# Minibinder variants against an AcrR family regulator

The target is an AcrR family transcriptional regulator from Sphaerisporangium.

Target sequence: MATKPYRSVWARDTAPKPGREQPALSRTQIVRAAIELLDAEGLDSLSMRRLGARLGAGATSIYWHVATKDDLLELVLDEVYAEDGFPGAVASPTWREAATRFAYGLRQALFQHPWAAQLVSAMPSIGPNALKVMNNLMTAFGKGGFTGRTLDYGVAAVVAYTLGATTPEVGLLTKVGGTEAAEQKWYDAMQEQVEVAAADYPELRCRYAGYAPSEIATTRALSFEFGLTSMLDGLEARLRRDEDGREIHRAAGEGAGTPSPADHSA

Starting binder sequence: SIEVFTGFDAFDPAHEKLFEYFFKNQDILKELQERVEDEGTVTVTFEADGQTYEATLDKDDLIRLGYMVQEKELRQ

The two are predicted to dock like this:
Amino acid sequence: MATKPYRSVWARDTAPKPGREQPALSRTQIVRAAIELLDAEGLDSLSMRRLGARLGAGATSIYWHVATKDDLLELVLDEVYAEDGFPGAVASPTWREAATRFAYGLRQALFQHPWAAQLVSAMPSIGPNALKVMNNLMTAFGKGGFTGRTLDYGVAAVVAYTLGATTPEVGLLTKVGGTEAAEQKWYDAMQEQVEVAAADYPELRCRYAGYAPSEIATTRALSFEFGLTSMLDGLEARLRRDEDGREIHRAAGEGAGTPSPADHSA
Amino acid sequence: SIEVFTGFDAFDPAHEKLFEYFFKNQDILKELQERVEDEGTVTVTFEADGQTYEATLDKDDLIRLGYMVQEKELRQ
Repeated sequence: MATKPYRSVWARDTAPKPGREQPALSRTQIVRAAIELLDAEGLDSLSMRRLGARLGAGATSIYWHVATKDDLLELVLDEVYAEDGFPGAVASPTWREAATRFAYGLRQALFQHPWAAQLVSAMPSIGPNALKVMNNLMTAFGKGGFTGRTLDYGVAAVVAYTLGATTPEVGLLTKVGGTEAAEQKWYDAMQEQVEVAAADYPELRCRYAGYAPSEIATTRALSFEFGLTSMLDGLEARLRRDEDGREIHRAAGEGAGTPSPADHSA
Repeated sequence: SIEVFTGFDAFDPAHEKLFEYFFKNQDILKELQERVEDEGTVTVTFEADGQTYEATLDKDDLIRLGYMVQEKELRQ
């Protein structure tokens, strides 16, 4: 039996089906209710039956709009990018502002919807709202002077940093009950155990010994900002080195009149 | 004496106090975010732990501080 390839709900024809009256529910109502259930009870608690109960409808009405749970989860994930005020939905005047707004937008969405962190890793984000946000980011990078692979790698770095820095924090908050106080208690309880486990690793012992439990949420906010800004500074420095190299080569050809490989247009 | 700095740098301990100040005074942060659009940079004076600080901030600084404050508020 051959393994079926993954098929995105966004890659299928979603035109209205003829021949039967449409159910009273809309796809939008189903997606919103699914988000509410996911936010309240988590990814493992989502079922078509429970969703139907929440909507006052049978599972058949839901299947009219969404063939599978995976299809529903793709729709639900894309709706996160459509939420009012998602920063990347509006174009930004500079590539740094666009990157900053996108990174914090995605980070905030993952904290608000912890289940989304699992889904971003497990399925494609090719719905219309995700694509609009990504297009805005890529357009801003292009206007900033990034081209070709440099643009692709720069955008990928922003996405990867945001997911890598945020997903573990979201996972812990979900595990310990979703509050700063609960997270702080977890770190307080772990401090002695970590010091023992790191006994043979002097640098780690030094770092953990300076850990101040009352500052964990502040430290995480500062850490994310530091990493984001450092990455954007590095991208900017890379961009400026490439520009300086072109200007130096161009100036040498113009000023001397001496032929060089770069002065000979092919 | 007054400690003076320009820009926000999460690594600097004095700048951490600026973040905490804005978290406690979000109306001031919103005012500065509006002003920086016209003024280019803004200056804020605040006190923390008996020390007076003066920070000069541009739009980029205030955008990042705004998101940091909002994130901390939402995680409560």

All structures and outcomes here are computed predictions about the interface, not measurements.

## The binder's third helix

Problem: Can M68Y be regarded as beneficial for engaging the target?

Solution: No, it is predicted to be highly detrimental, so the starting design remains the parent, the best design so far. The binder's Met68 nestles against target Ala221, Leu222 and Glu225. With tyrosine, no reliable binding arrangement emerges, suggesting that a rigid ring cannot fit where flexible methionine does.

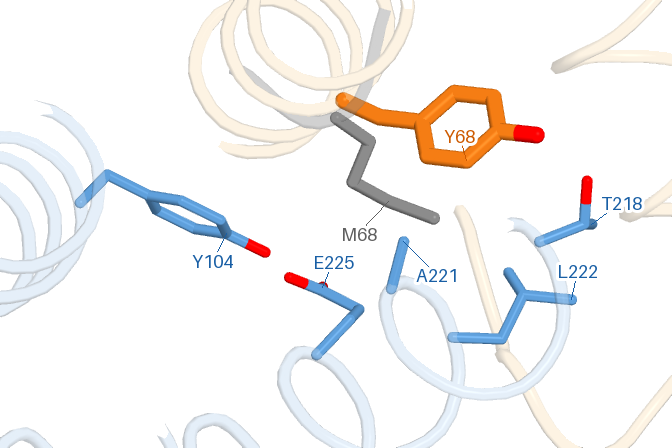
M68Y near target Ala221, Leu222 and Glu225, with the old side chain gray, the new one orange and target residues blue. The close-ups each come from a single predicted structure, whose polar contacts are dashed; the description keeps to bonds found in a majority of the models.

Problem: Is the R64N/R75N variant a stronger binder?

Solution: No, it is predicted to be weaker. At binder position 64, asparagine still touches target Glu225 but loses arginine's salt bridge to it and hydrogen bond to Thr229. At 75, it eases repulsion from target Arg107 and Arg220 but gives up a salt bridge to Glu183. The losses probably outweigh that relief.

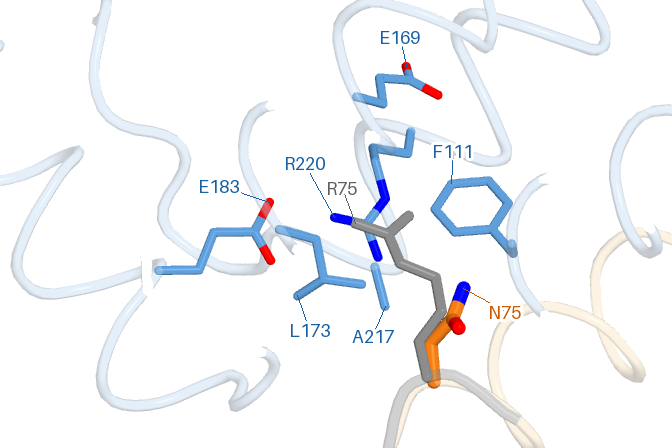
R75N near target Phe111, Glu183 and Arg220.

Problem: Would ordering D60M give me a better binder than I have now?

Solution: Yes, the prediction is a better binder, and it becomes the parent. The binder's Asp60 only grazes target Arg96, whereas Met60 lies against Glu97 and Thr100. The longer, neutral side chain likely covers more surface while removing a negative charge near the target's Glu97.

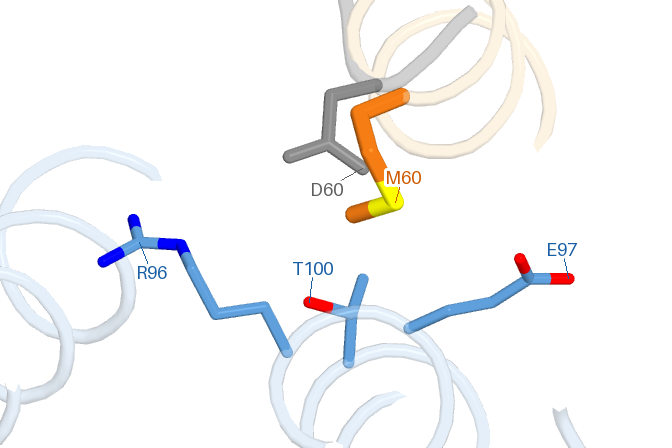
D60M beside target Arg96, Glu97 and Thr100.

## The binder's first helix and nearby contacts

Problem: How does F8N/F19D/E71S alter the interaction with the target?

Solution: The predicted interaction is greatly diminished, and the binder cannot be placed with confidence. In the parent, Phe8 in a loop skims the target, Phe19 in the first helix covers target Thr218, Ala221 and Leu222, and Glu71 in the third pairs with target Arg107. Putting charge on a largely nonpolar patch and removing a salt bridge could both hurt.

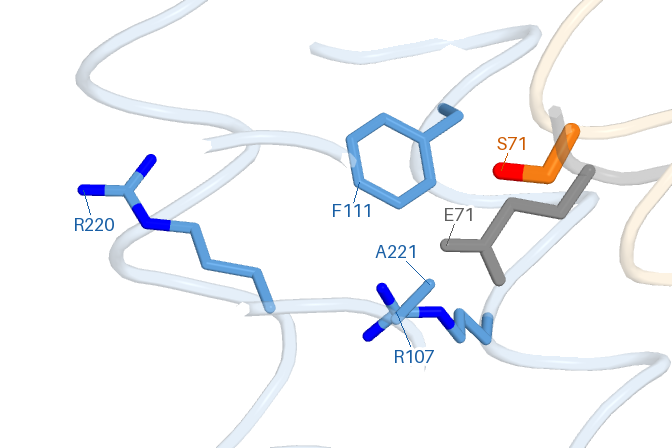
E71S near target Arg107, Phe111 and Arg220.

Problem: Does E20T improve complementarity at the interface?

Solution: No, predicted binding is essentially unchanged, and the parent stays. Glu20, in the binder's first helix, hydrogen-bonds to target Thr218, while threonine makes no lasting contact. That bond appears to contribute little.

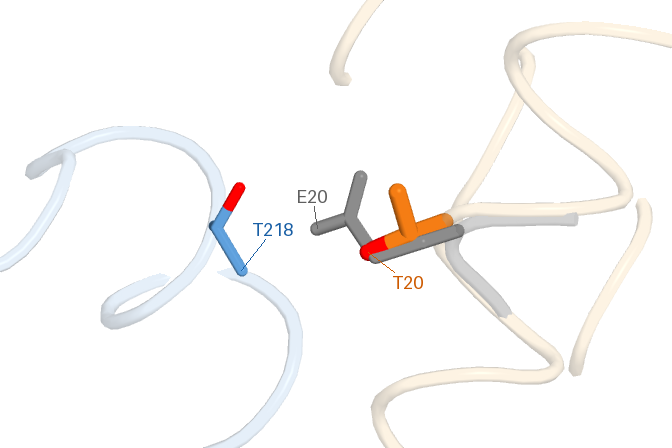
E20T beside target Thr218.

## Around the target's Tyr104 and Phe111

Problem: Can R64H/Y67N be regarded as beneficial for engaging the target?

Solution: No, it is modelled as detrimental. The binder's His64 hydrogen-bonds to target Tyr104 but lacks the salt bridge to Glu225. Replacing the binder's Tyr67 with asparagine keeps contact with target Tyr104 but abandons Pro87 and Arg101. The new contacts apparently cannot make up for the missing charge and broad ring.

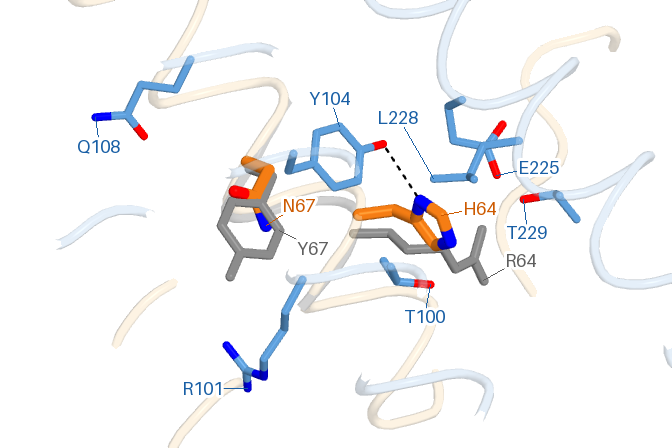
R64H/Y67N among target Arg101, Tyr104 and Glu225.

Problem: Is the K59N/Y67R/R75G variant a stronger binder?

Solution: No, it is expected to be much weaker. Binder positions 59 and 75, both in the third helix, lose their salt bridges to target Glu97 and Glu183. The new Arg67 hydrogen-bonds to target Gln108 and the Gly85 backbone, but brings positive charge close to Arg101. Repulsion, lost charge pairs and glycine's tendency to loosen helices may all contribute.

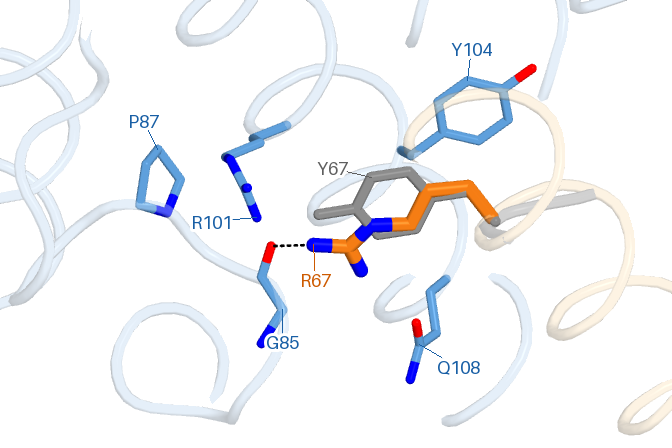
Y67R near target Gly85, Arg101, Tyr104 and Gln108.

Problem: Would ordering E20L/Y67F/R75L give me a better binder than the parent?

Solution: Yes, it is predicted to bind better, and all three substitutions carry forward. The binder's Leu20 rests on target Thr218, and its Phe67 keeps the ring contacts with target Pro87, Arg101 and Tyr104 without tyrosine's hydrogen bond. Its Leu75 meets target Phe111, Leu173 and Glu180, with a hydrogen bond between backbones at Glu180. Added nonpolar contact and relief from target Arg220's like charge may outweigh the lost Glu183 salt bridge, though this round isolates no single substitution.

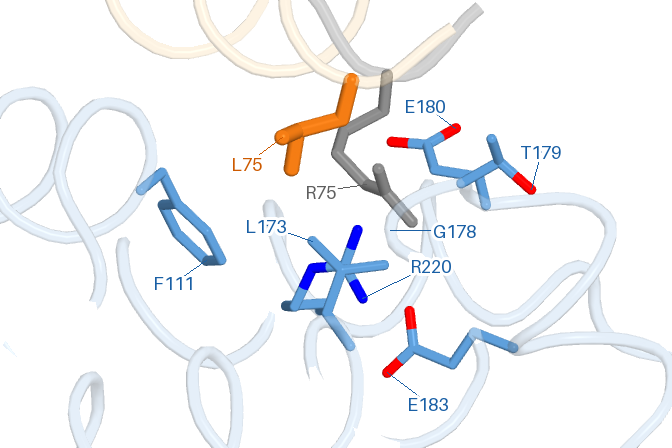
R75L among target Phe111, Leu173, Glu180 and Arg220.

## Charge pairs along the binder's third helix

Problem: How does F67L/K72E alter the interaction with the target?

Solution: The computed interaction is diminished. The binder's Leu67 retains the ring's partners, but reversing the charge at 72 removes a salt bridge to target Glu215 and a hydrogen bond to Thr218, and puts an acid near target Glu180. The reversal is a plausible cause, although losing the ring may also matter.

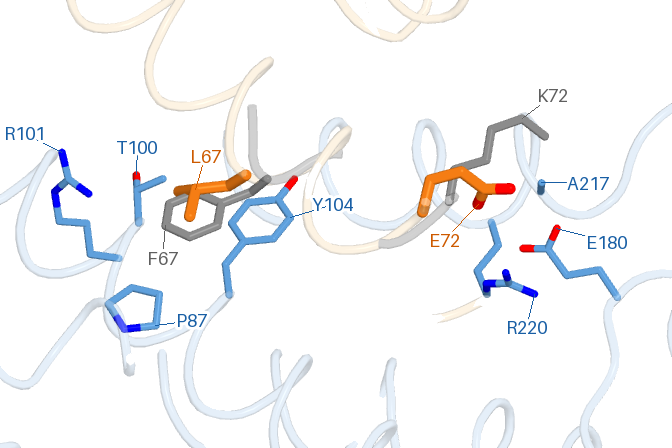
F67L/K72E near target Pro87, Tyr104 and Glu180.

Problem: Does I63S/R64V/K72Y improve complementarity at the interface?

Solution: No, predicted binding worsens sharply. The binder's Ser63 loses isoleucine's contacts with target Glu97 and Arg101. Its Val64 and Tyr72 touch target Glu225 and Ala217 respectively, but neither can form the salt bridge its predecessor makes. Together these losses probably loosen the helix along its length.

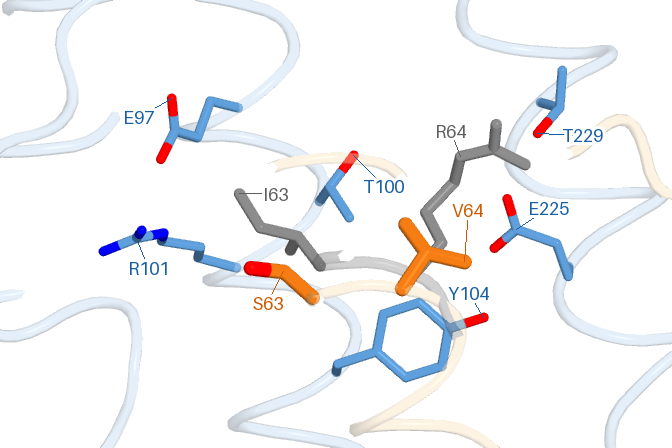
I63S/R64V near target Glu97, Arg101 and Glu225.

Problem: Can I63E/K72N/L75W be regarded as beneficial for engaging the target?

Solution: No, it is predicted to be detrimental. The binder's Glu63 gains a salt bridge to target Arg101, and its Trp75 spreads over target Phe111, Leu173, Gly178 and Thr179. However, binder Asn72 loses the pairing with target Glu215, and binder Lys59 loses its bridge to target Glu97. The gains seem too small to compensate.

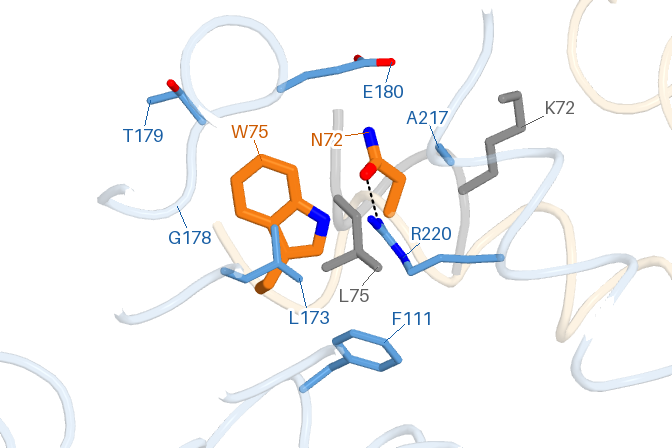
K72N/L75W near target Phe111, Leu173 and Ala217, with the old binder laid onto the new pose.

## Around the target's Phe226 and Glu97

Problem: Is the F11S/K59H variant a stronger binder?

Solution: Yes, it is predicted to be stronger and becomes the parent. Ser11, in the binder's loop, still touches target Phe226, while binder His59 replaces the salt bridge to target Glu97 with a hydrogen bond. Binder Ile63 and Leu75 lose some contacts, so the contact changes do not explain the gain.

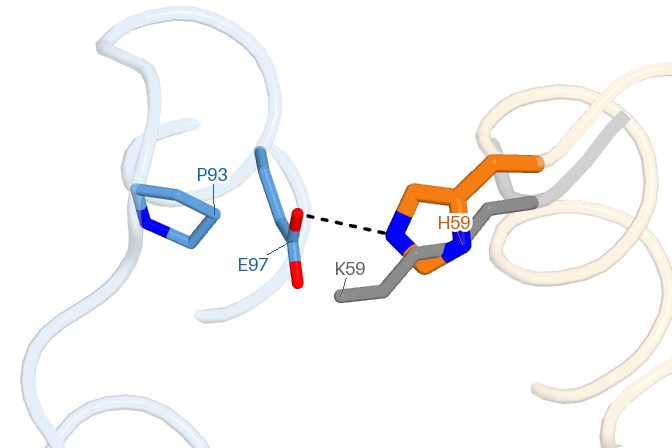
K59H beside target Pro93 and Glu97.

Problem: Would ordering A10V/M68K give me a better binder than I have now?

Solution: No, the prediction is a far worse binder. Val10 in the binder's loop keeps alanine's contacts with target Leu222, Glu225 and Phe226. Binder Lys68, however, leaves methionine's site and only brushes target Gln108, and the whole binder shifts. As with tyrosine earlier, the site seems to reject a departure from a flexible, nonpolar chain, though valine may share the blame.

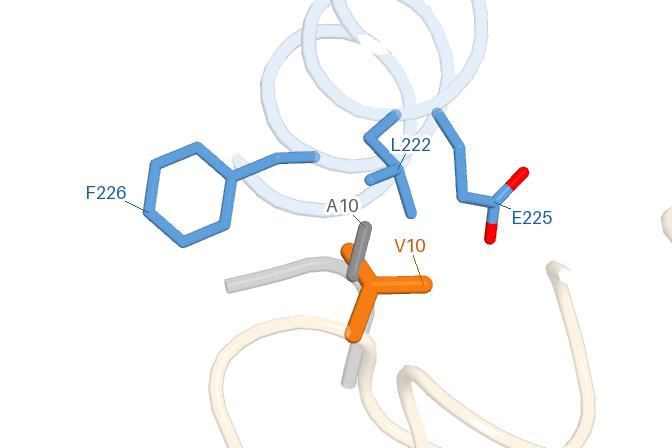
A10V against target Leu222, Glu225 and Phe226.

Problem: How does the M60L substitution alter the interaction with the target?

Solution: It leaves the modelled interaction about the same, so the parent keeps Met60. Leucine also contacts target Glu97 and Thr100. Nearby, binder Ile63 regains target Arg101 while binder His59 loses its hydrogen bond. Either nonpolar side chain appears to serve.

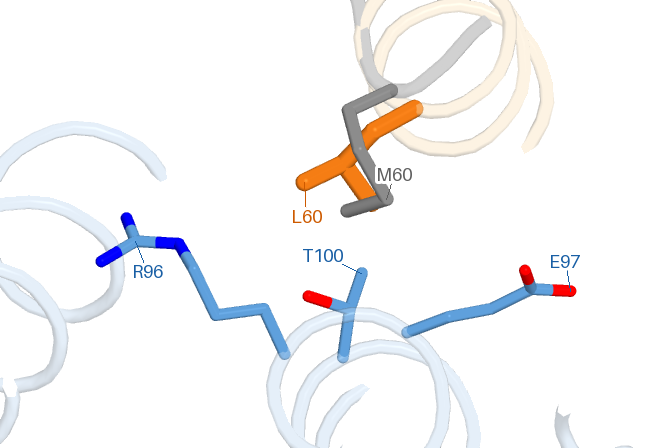
M60L beside target Arg96, Glu97 and Thr100.

## The whole interface

The best design carries F11S/E20L/K59H/D60M/Y67F/R75L and is predicted to bind far better than the start, with a confidently modelled interface.

Its sequence: SIEVFTGFDASDPAHEKLFLYFFKNQDILKELQERVEDEGTVTVTFEADGQTYEATLDHMDLIRLGFMVQEKELLQ

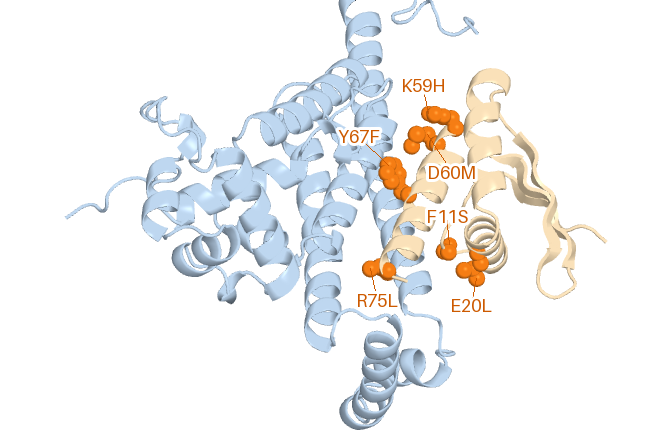
The final complex, with the target pale blue, the binder pale orange and side chains that differ from the start as orange spheres.

The predictions favor a binder whose third helix carries the interface. The clearest evidence, from single substitutions, supports methionine at 68 against target Ala221 and Leu222, and methionine or leucine at 60 against target Glu97 and Thr100.

Combined substitutions suggest keeping the binder's Phe19 and Ile63, an aromatic ring at 67 and leucine at 75. They also favor binder Arg64, Glu71 and Lys72, paired with target Glu225, Arg107 and Glu215 respectively. Binder Ser11 and His59 are supported only as a pair, and position 20 seems tolerant.

The predictions disfavor tyrosine at binder position 68, along with combinations that put charge at 19, 67 or 68 or strip the complementary charges from 64, 71 or 72.